# Shaping a minibinder for nucleoside 2-deoxyribosyltransferase

The target is nucleoside 2-deoxyribosyltransferase from the Bacillus cereus group.

Target sequence: MAYENTGAKKIYLASPFFCEEEIERVAFMEKVLREQGFDVFSPREHQFDQYELFSKEWREVVYLNDMKHLMEADMVVAIYDGEGEGSDQGTIFEVGAGIVAGKFVIVFTEKHDGINLMLTDSCHAFLKGRQEALDYDWKNLPTNYWHGGVR

Starting binder: NNKKEKHREFAIELITDIIELVEIAIKKQRKAREDNKGGDPKKTRRINFAISALEGFLSALQERLKELGQ

Co-folded model of the target and the binder:
């Protein structure tokens, strides 16, 4: 008999996906996490086409569904990088919600040498660049404090 | 109409699930606070902030649920 372990930990993957750069970056992380065996909720994979885009109904369902999965998750993985030099405000909101909800929060960046102090002083692990994300001990989830610039 | 009723039913389902999850989170934080009794006061202040924020979120969810039940 082949039973699969269905106790794989759940991850909420917080990331913007509004352009090709952002989509490619979140797809990289989706792949990394799924190859490690995690049950990943990635918001870009869950569309609500039955509602008109940006309608009140669409906005409420998207918000509620994302918050439900964030609250269900064992941990949050957040991609700090947005388009250009900024960070996505929605992703940063989700980091804050994860911290308040008691989740283990991992922050990934490949574009920034400095991270805002609200994240560096609250989040549990920071991964700078794709090699660090590949090398991270996803099985044991060690803390990994930020050693770069702080803003 | 039928689209509004389907949205209402789905929103109620989502809010109900979130409320349960938030209540669990509050219980965990209260346990952590009790376990830190006499410990680092900075940790206690952080836990108190988290509980207050979760209670506010719970209240907002409950109010929206009440609105949807009308």
């Amino acid at each position: 008999m082949a039973y699969e372990n269905t106790g794989a930990k759940k991850i909420y993957l917080a990331s913007p996906f509004f352009c090709e750069e952002e989509i490619e970056r979140v797809a990289f992380m989706e792949k990394v996490l799924r190859e490690q065996g995690f049950d990943v909720f990635s918001p870009r994979e869950h569309q609500f086409d039955q509602y008109e885009l940006f309608s009140k109904e669409w906005r409420e369902v998207v918000y509620l569904n994302d918050m439900k999965h964030l609250m269900e998750a064992d941990m949050v993985v957040a991609i700090y990088d947005g388009e250009g030099e900024g960070s996505d405000q929605g992703t940063i909101f989700e980091v804050g919600a994860g911290i308040v909800a008691g989740k283990f929060v991992i922050v990934f960046t490949e574009k920034h040498d400095g991270i805002n102090l609200m994240l560096t002083d609250s989040c549990h692990a920071f991964l700078k660049g794709r090699q660090e994300a590949l090398d991270y001990d996803w099985k044991n989830l060690p803390t990994n404090y930020w050693h770069g610039g702080v803003r | 109409n039928n689209k509004k009723e389907k949205h209402r039913e789905f929103a109620i389902e989502l809010i109900t699930d979130i409320i349960e999850l938030v209540e669990i989170a509050i219980k965990k934080q209260r346990k952590a606070r009790e376990d830190n009794k006499g410990g680092d006061p900075k940790k206690t202040r952080r836990i108190n902030f988290a509980i207050s924020a979760l209670e506010g979120f719970l209240s907002a969810l409950q109010e929206r649920l009440k609105e949807l039940g009308q």

All structures and binding effects described here are computed predictions, not measurements.

## The target's V100 patch and the binder's first helix

Problem: In what direction, if any, would the binder replacements Q29W/A50T move binding to the target?

Solution: Downward, in the prediction. On helix 1, Q29 only grazes target V100 and G102, whereas W29 rests against G102. On helix 2, T50 extends alanine's faint contact with target V100 to A101 and G102. The added bulk seems to buy little. The baseline, meaning the best design so far, remains the starting binder.

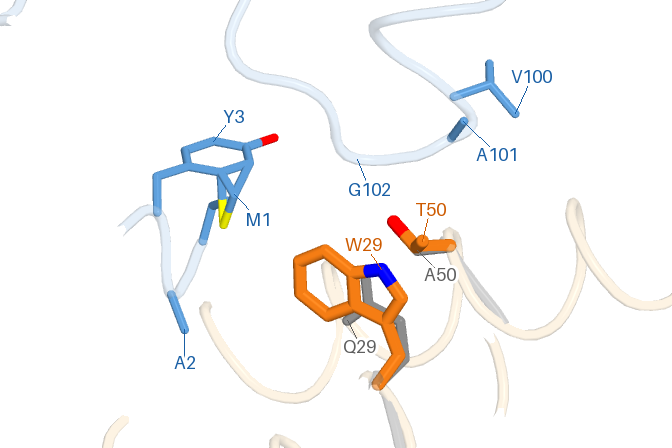
Q29W/A50T near target V100, A101 and G102, with the old binder laid onto the new pose, old side chains gray, new ones orange and target residues blue. Throughout, dashed lines are the polar contacts of just the one model drawn; a bond that most other predictions lack is treated as absent in the text.

Problem: H7V/L21V: keep or toss, binding-wise?

Solution: Toss; predicted binding worsens greatly. On helix 1, V7 retains target E57 and adds Y51, but cannot make histidine's hydrogen bond to E60. The shorter V21 still meets target M71 and E72, yet nearby binder D17 loses its salt bridge to target K68. Either polar loss could contribute.

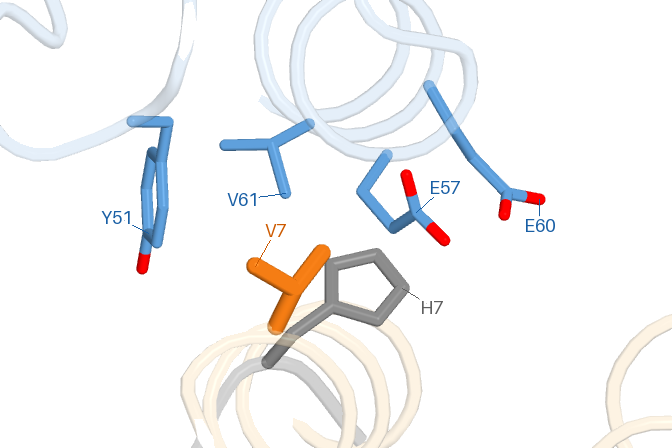
H7V beside target Y51, E57, E60 and V61.

Problem: Does the L21A/F49Y variant gain or lose affinity for the target?

Solution: It loses predicted affinity, so the baseline stays. L21 spans target M71 and E72, while alanine reaches only M71. On helix 2, Y49 gives up phenylalanine's light touch on target V100. Binder I18 gains target M67, but binder D17 now lies near the similarly negative target E72. Reduced packing and charge repulsion are plausible costs.

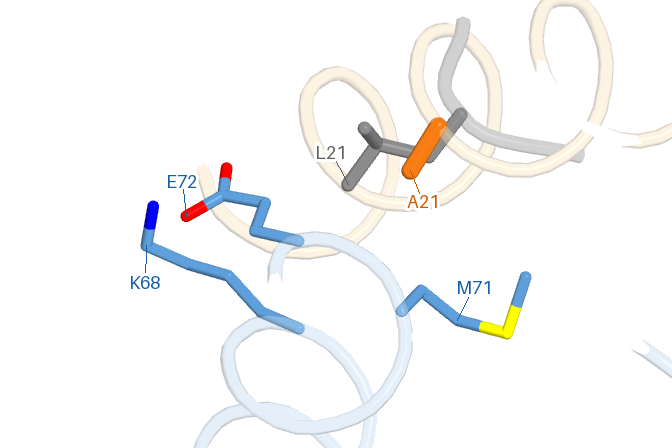
L21A beside target K68, M71 and E72.

Problem: Does Q29V/A50I improve binding to the target?

Solution: No, it makes modelled binding worse and is dropped. V29 loses glutamine's marginal contacts with target V100 and G102, and I50 skims V100 just as alanine does. Both side chains become more hydrophobic, apparently without finding more surface to cover.

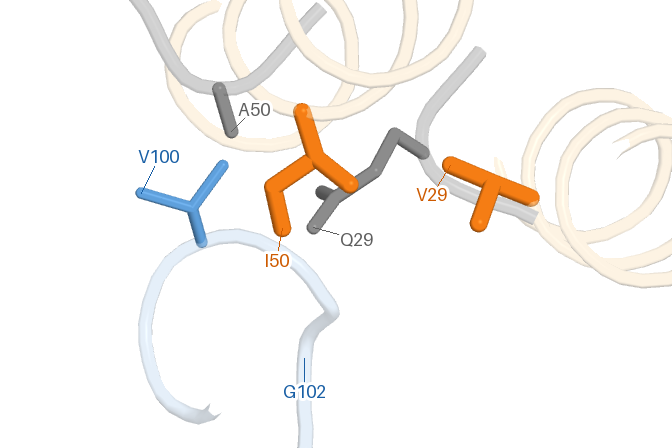
Q29V/A50I with target V100 and G102.

Problem: Would F49L/L54M be a step backward for this binder?

Solution: Yes, predicted binding worsens, and the baseline holds. On helix 2, L54 sits firmly against target V100, whereas M54 only brushes V100 and A101. L49 also loses phenylalanine's faint contact with V100. Flexible methionine may fit this spot less well than branched leucine.

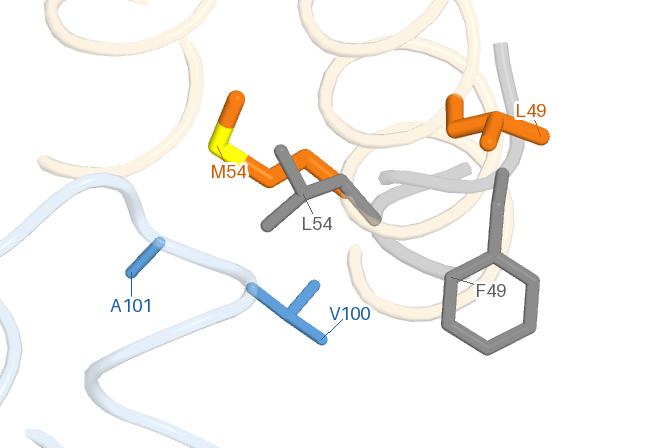
F49L/L54M with target V100 and A101.

Problem: With V22M/R46Y, is binding to the target tightened or loosened?

Solution: Tightened, by the look of the model, and the pair enters the baseline. Like valine, M22 on helix 1 lies against target M71, though its longer nonpolar chain may fill the space better. On helix 2, Y46 grazes target I99, where arginine has no lasting contact. Binder I18 gains target M67, while binder F57 switches from M67 to target F93. Neither replacement can be credited alone.

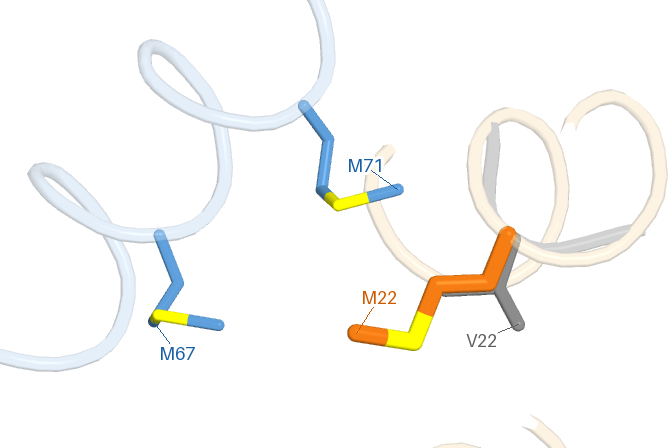
V22M beside target M67 and M71.

## The hydrophobic face across both helices

Problem: In what direction, if any, would I15E/L54I move binding?

Solution: Sharply downward in the prediction, so neither is kept. In the baseline, I15 on helix 1 covers target L64, and binder L54 meets target V100 and A101. The variant cannot be placed reliably on the target, so its contacts are unknown. A charge facing nonpolar L64 is a likely penalty, though isoleucine's different branching at 54 may also matter.

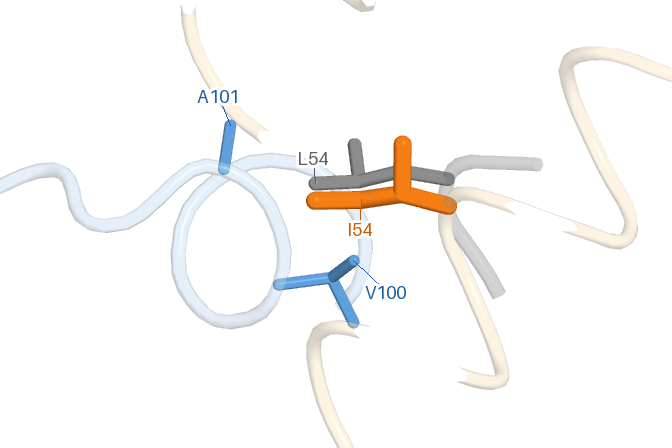
L54I with target V100 and A101.

Problem: F10D/L14F: keep or toss?

Solution: Toss; computed binding is much worse. On helix 1, F10 lies against target F48 and V61, and aspartate trades that packing for a hydrogen bond to target Y51. F14 keeps leucine's contacts with target L64 and N65 and also reaches F48 and V61. Binder K6 and H7 add backbone hydrogen bonds to Y51. These gains apparently cannot replace the ring at 10, or F14 brings a cost of its own.

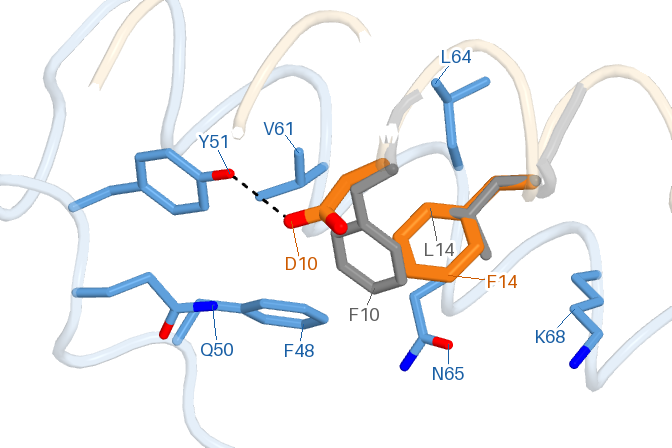
F10D/L14F among target F48, Y51, V61, L64 and N65.

Problem: Does the A50F/R64Y variant gain or lose affinity?

Solution: It loses a great deal of predicted affinity and is set aside. On helix 2, Y64 touches and hydrogen-bonds to target E60, but lacks the charge for arginine's salt bridge. F50 presses on target V100 more than alanine does, while binder A53, L54 and F57 lose target V100, A101 and F93, respectively. Binder L21 gains target K68, but the lost charge pair and disturbed packing probably outweigh that.

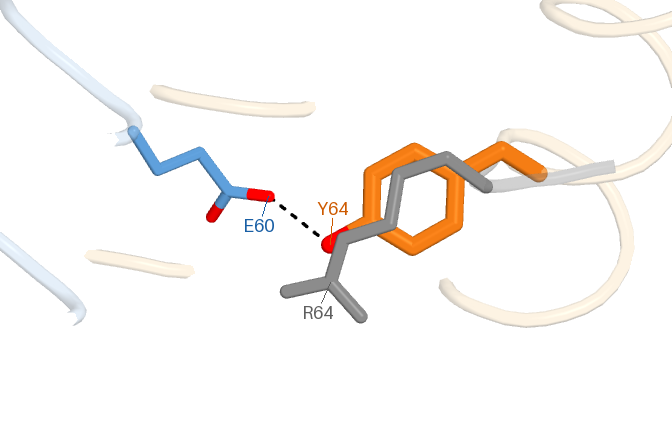
R64Y beside target E60.

Problem: Does F10L/L54Y improve binding?

Solution: No, it makes predicted binding far worse, leaving the baseline unchanged. L10 still meets target F48 and V61, with a smaller side chain. Y54 leaves target V100, lies against M71 and A101, and hydrogen-bonds to the A101 backbone. Binder A53 loses V100 too, and binder F57 swaps target F93 for M67. Tyrosine may unseat helix 2, and the missing ring at 10 may add to the cost.

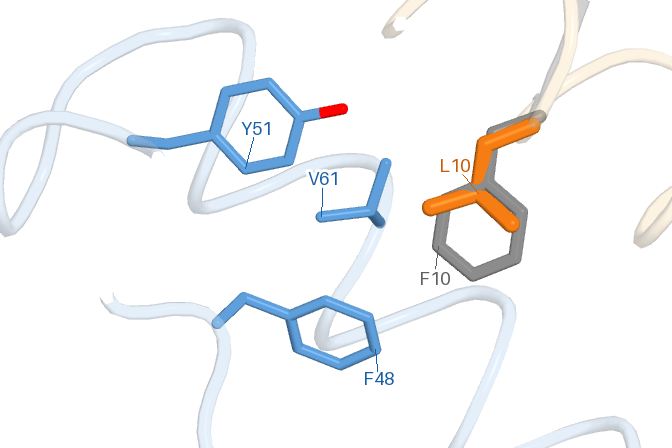
F10L beside target F48, Y51 and V61.

Problem: Would A53N/L54F be a step backward?

Solution: Yes, a large one in modelled binding, so it is discarded. A53 fits against target V100, which the larger, polar asparagine hardly contacts. F54 retains leucine's partners, target V100 and A101, but binder F57 moves from target F93 to Y63 and M67. This stretch of helix 2 seems to accommodate extra bulk poorly.

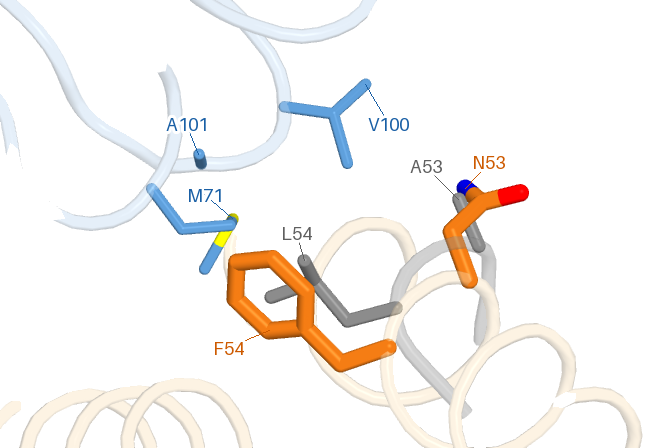
A53N/L54F near target M71, V100 and A101.

## The start of helix 1

Problem: With K6F/H7K, is binding tightened or loosened?

Solution: Loosened, according to the prediction, and the baseline stands. F6 only skims target Q50 and Y51, much as lysine skims Y51. K7 keeps histidine's contacts with target Y51 and E57, and replaces the hydrogen bond to E60 with packing and a salt bridge. These contacts look favorable and do not explain the decline.

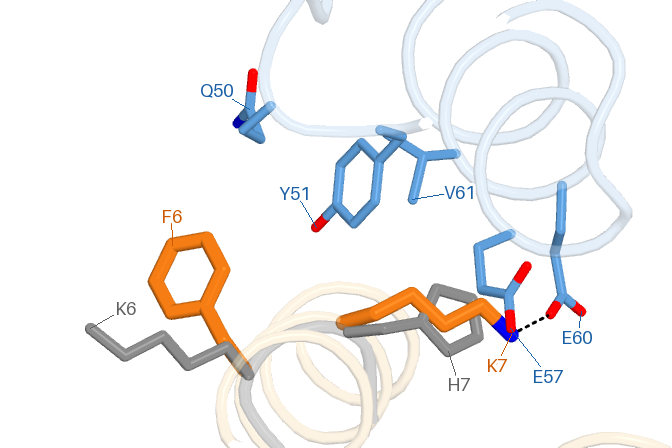
K6F/H7K beside target Q50, Y51, E57 and E60.

Problem: In what direction, if any, would H7F/A11V move binding?

Solution: Upward, as computed, and both join the baseline. F7 gives up the hydrogen bond to target E60 but keeps Y51 and E57 and adds V61. One helical turn along, V11 settles against target E60 and L64, which alanine scarcely reaches. Broader nonpolar contact seems to repay the lost bond, although the two contributions cannot be separated.

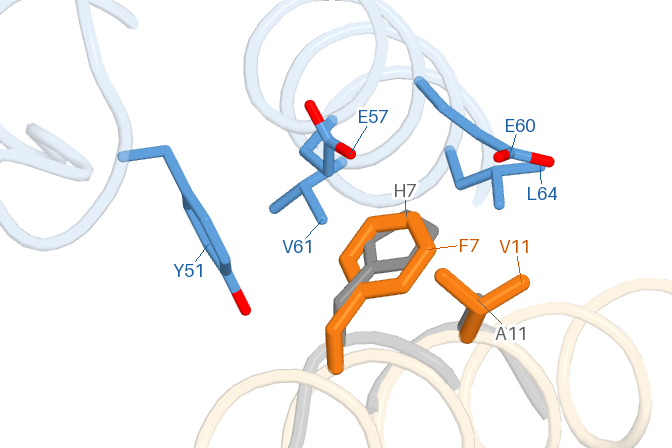
H7F/A11V among target Y51, E57, E60, V61 and L64.

## The middle of the interface and its edges

Problem: D17S/F57Y: keep or toss, binding-wise?

Solution: Toss; predicted binding worsens. S17 still touches target K68 but cannot form aspartate's salt bridge. On helix 2, Y57 leaves phenylalanine's partner, target F93, to contact and hydrogen-bond with Y63, and binder A53 loses target V100. The new hydrogen bond appears insufficient to cover these losses.

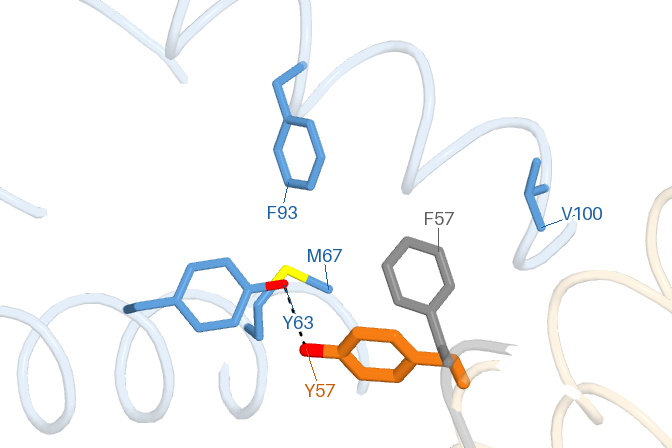
F57Y with target Y63, M67, F93 and V100.

Problem: Does the F10I/L61F variant gain or lose affinity?

Solution: It loses affinity in the model and is not carried forward. Where F10 covers target F48 and V61, I10 merely brushes Y51 and V61. On helix 2, F61 expands leucine's slight contact with target L64 into packing against Y63, L64 and M67. Binder F7 also gains target E60, and binder F57 gains M67. A decline despite these gains again suggests that the ring at 10 matters.

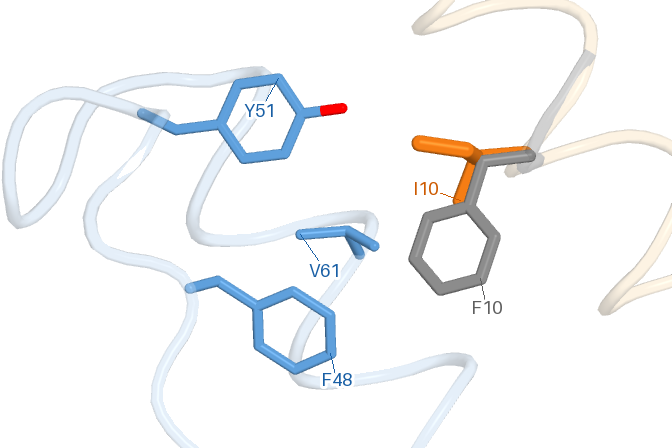
F10I beside target F48, Y51 and V61.

Problem: Does Q29Y/Y46S improve binding to the target?

Solution: Yes, predicted binding improves, and this becomes the baseline. Going into this step, Q29 hydrogen-bonds to the backbone of target V100; Y29 bonds to the backbones of both V100 and G102. Tyrosine's reach and hydroxyl may suit this edge in a way that tryptophan and valine do not. Neither Y46 nor S46 holds a lasting target contact here, though an indirect contribution is possible.

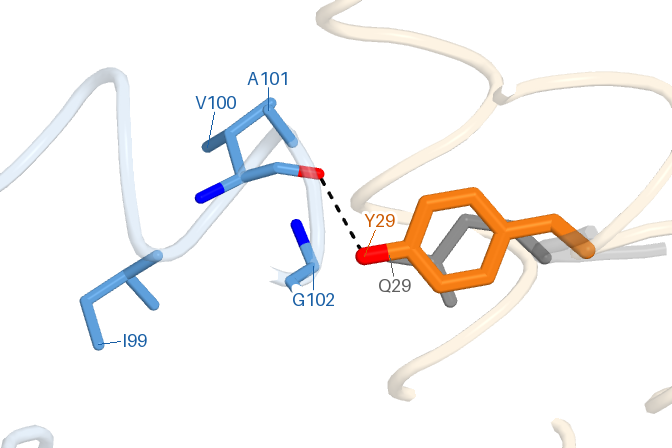
Q29Y beside target I99, V100, A101 and G102.

## The whole interface

The best design carries H7F/A11V/V22M/Q29Y/R46S. Its interface is modelled with confidence, and its predicted binding is far better than the starting binder's.

Final binder: NNKKEKFREFVIELITDIIELMEIAIKKYRKAREDNKGGDPKKTRSINFAISALEGFLSALQERLKELGQ

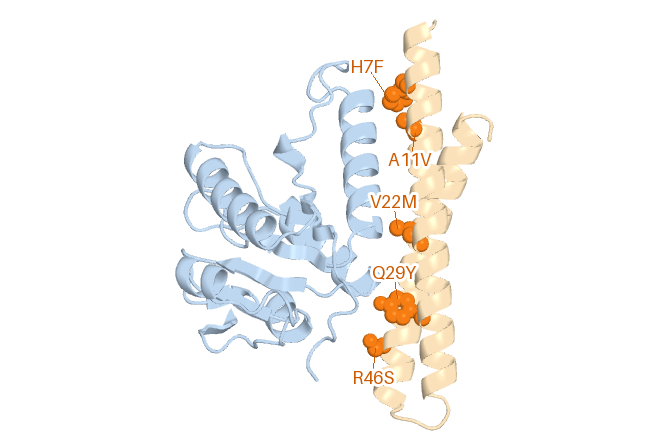
The final complex, with the target pale blue, the binder pale orange and side chains that differ from the start as orange spheres.

The predictions favor a hydrophobic stripe along binder helix 1. Aromatic F7 and F10 cover target F48, Y51 and V61; aliphatic V11, L14, I15 and I18 gather around target L64; and the long nonpolar chains of L21 and M22 meet target M71. On helix 2, they favor small A53 and leucine at 54 against target V100, with F57 against target F93. Polar contacts flank this face: acidic D17 pairs with target K68, basic R64 pairs with target E60, and Y29 bonds to the target backbone.

Because replacements come in pairs, lessons about single positions are inferences. Still, the predictions disfavor removing the ring at binder position 10, charging 15, shortening 21, enlarging 50 or 53, replacing F49 or L54, or giving up either salt bridge. They favor extending the interface while leaving its established hydrophobic core in place.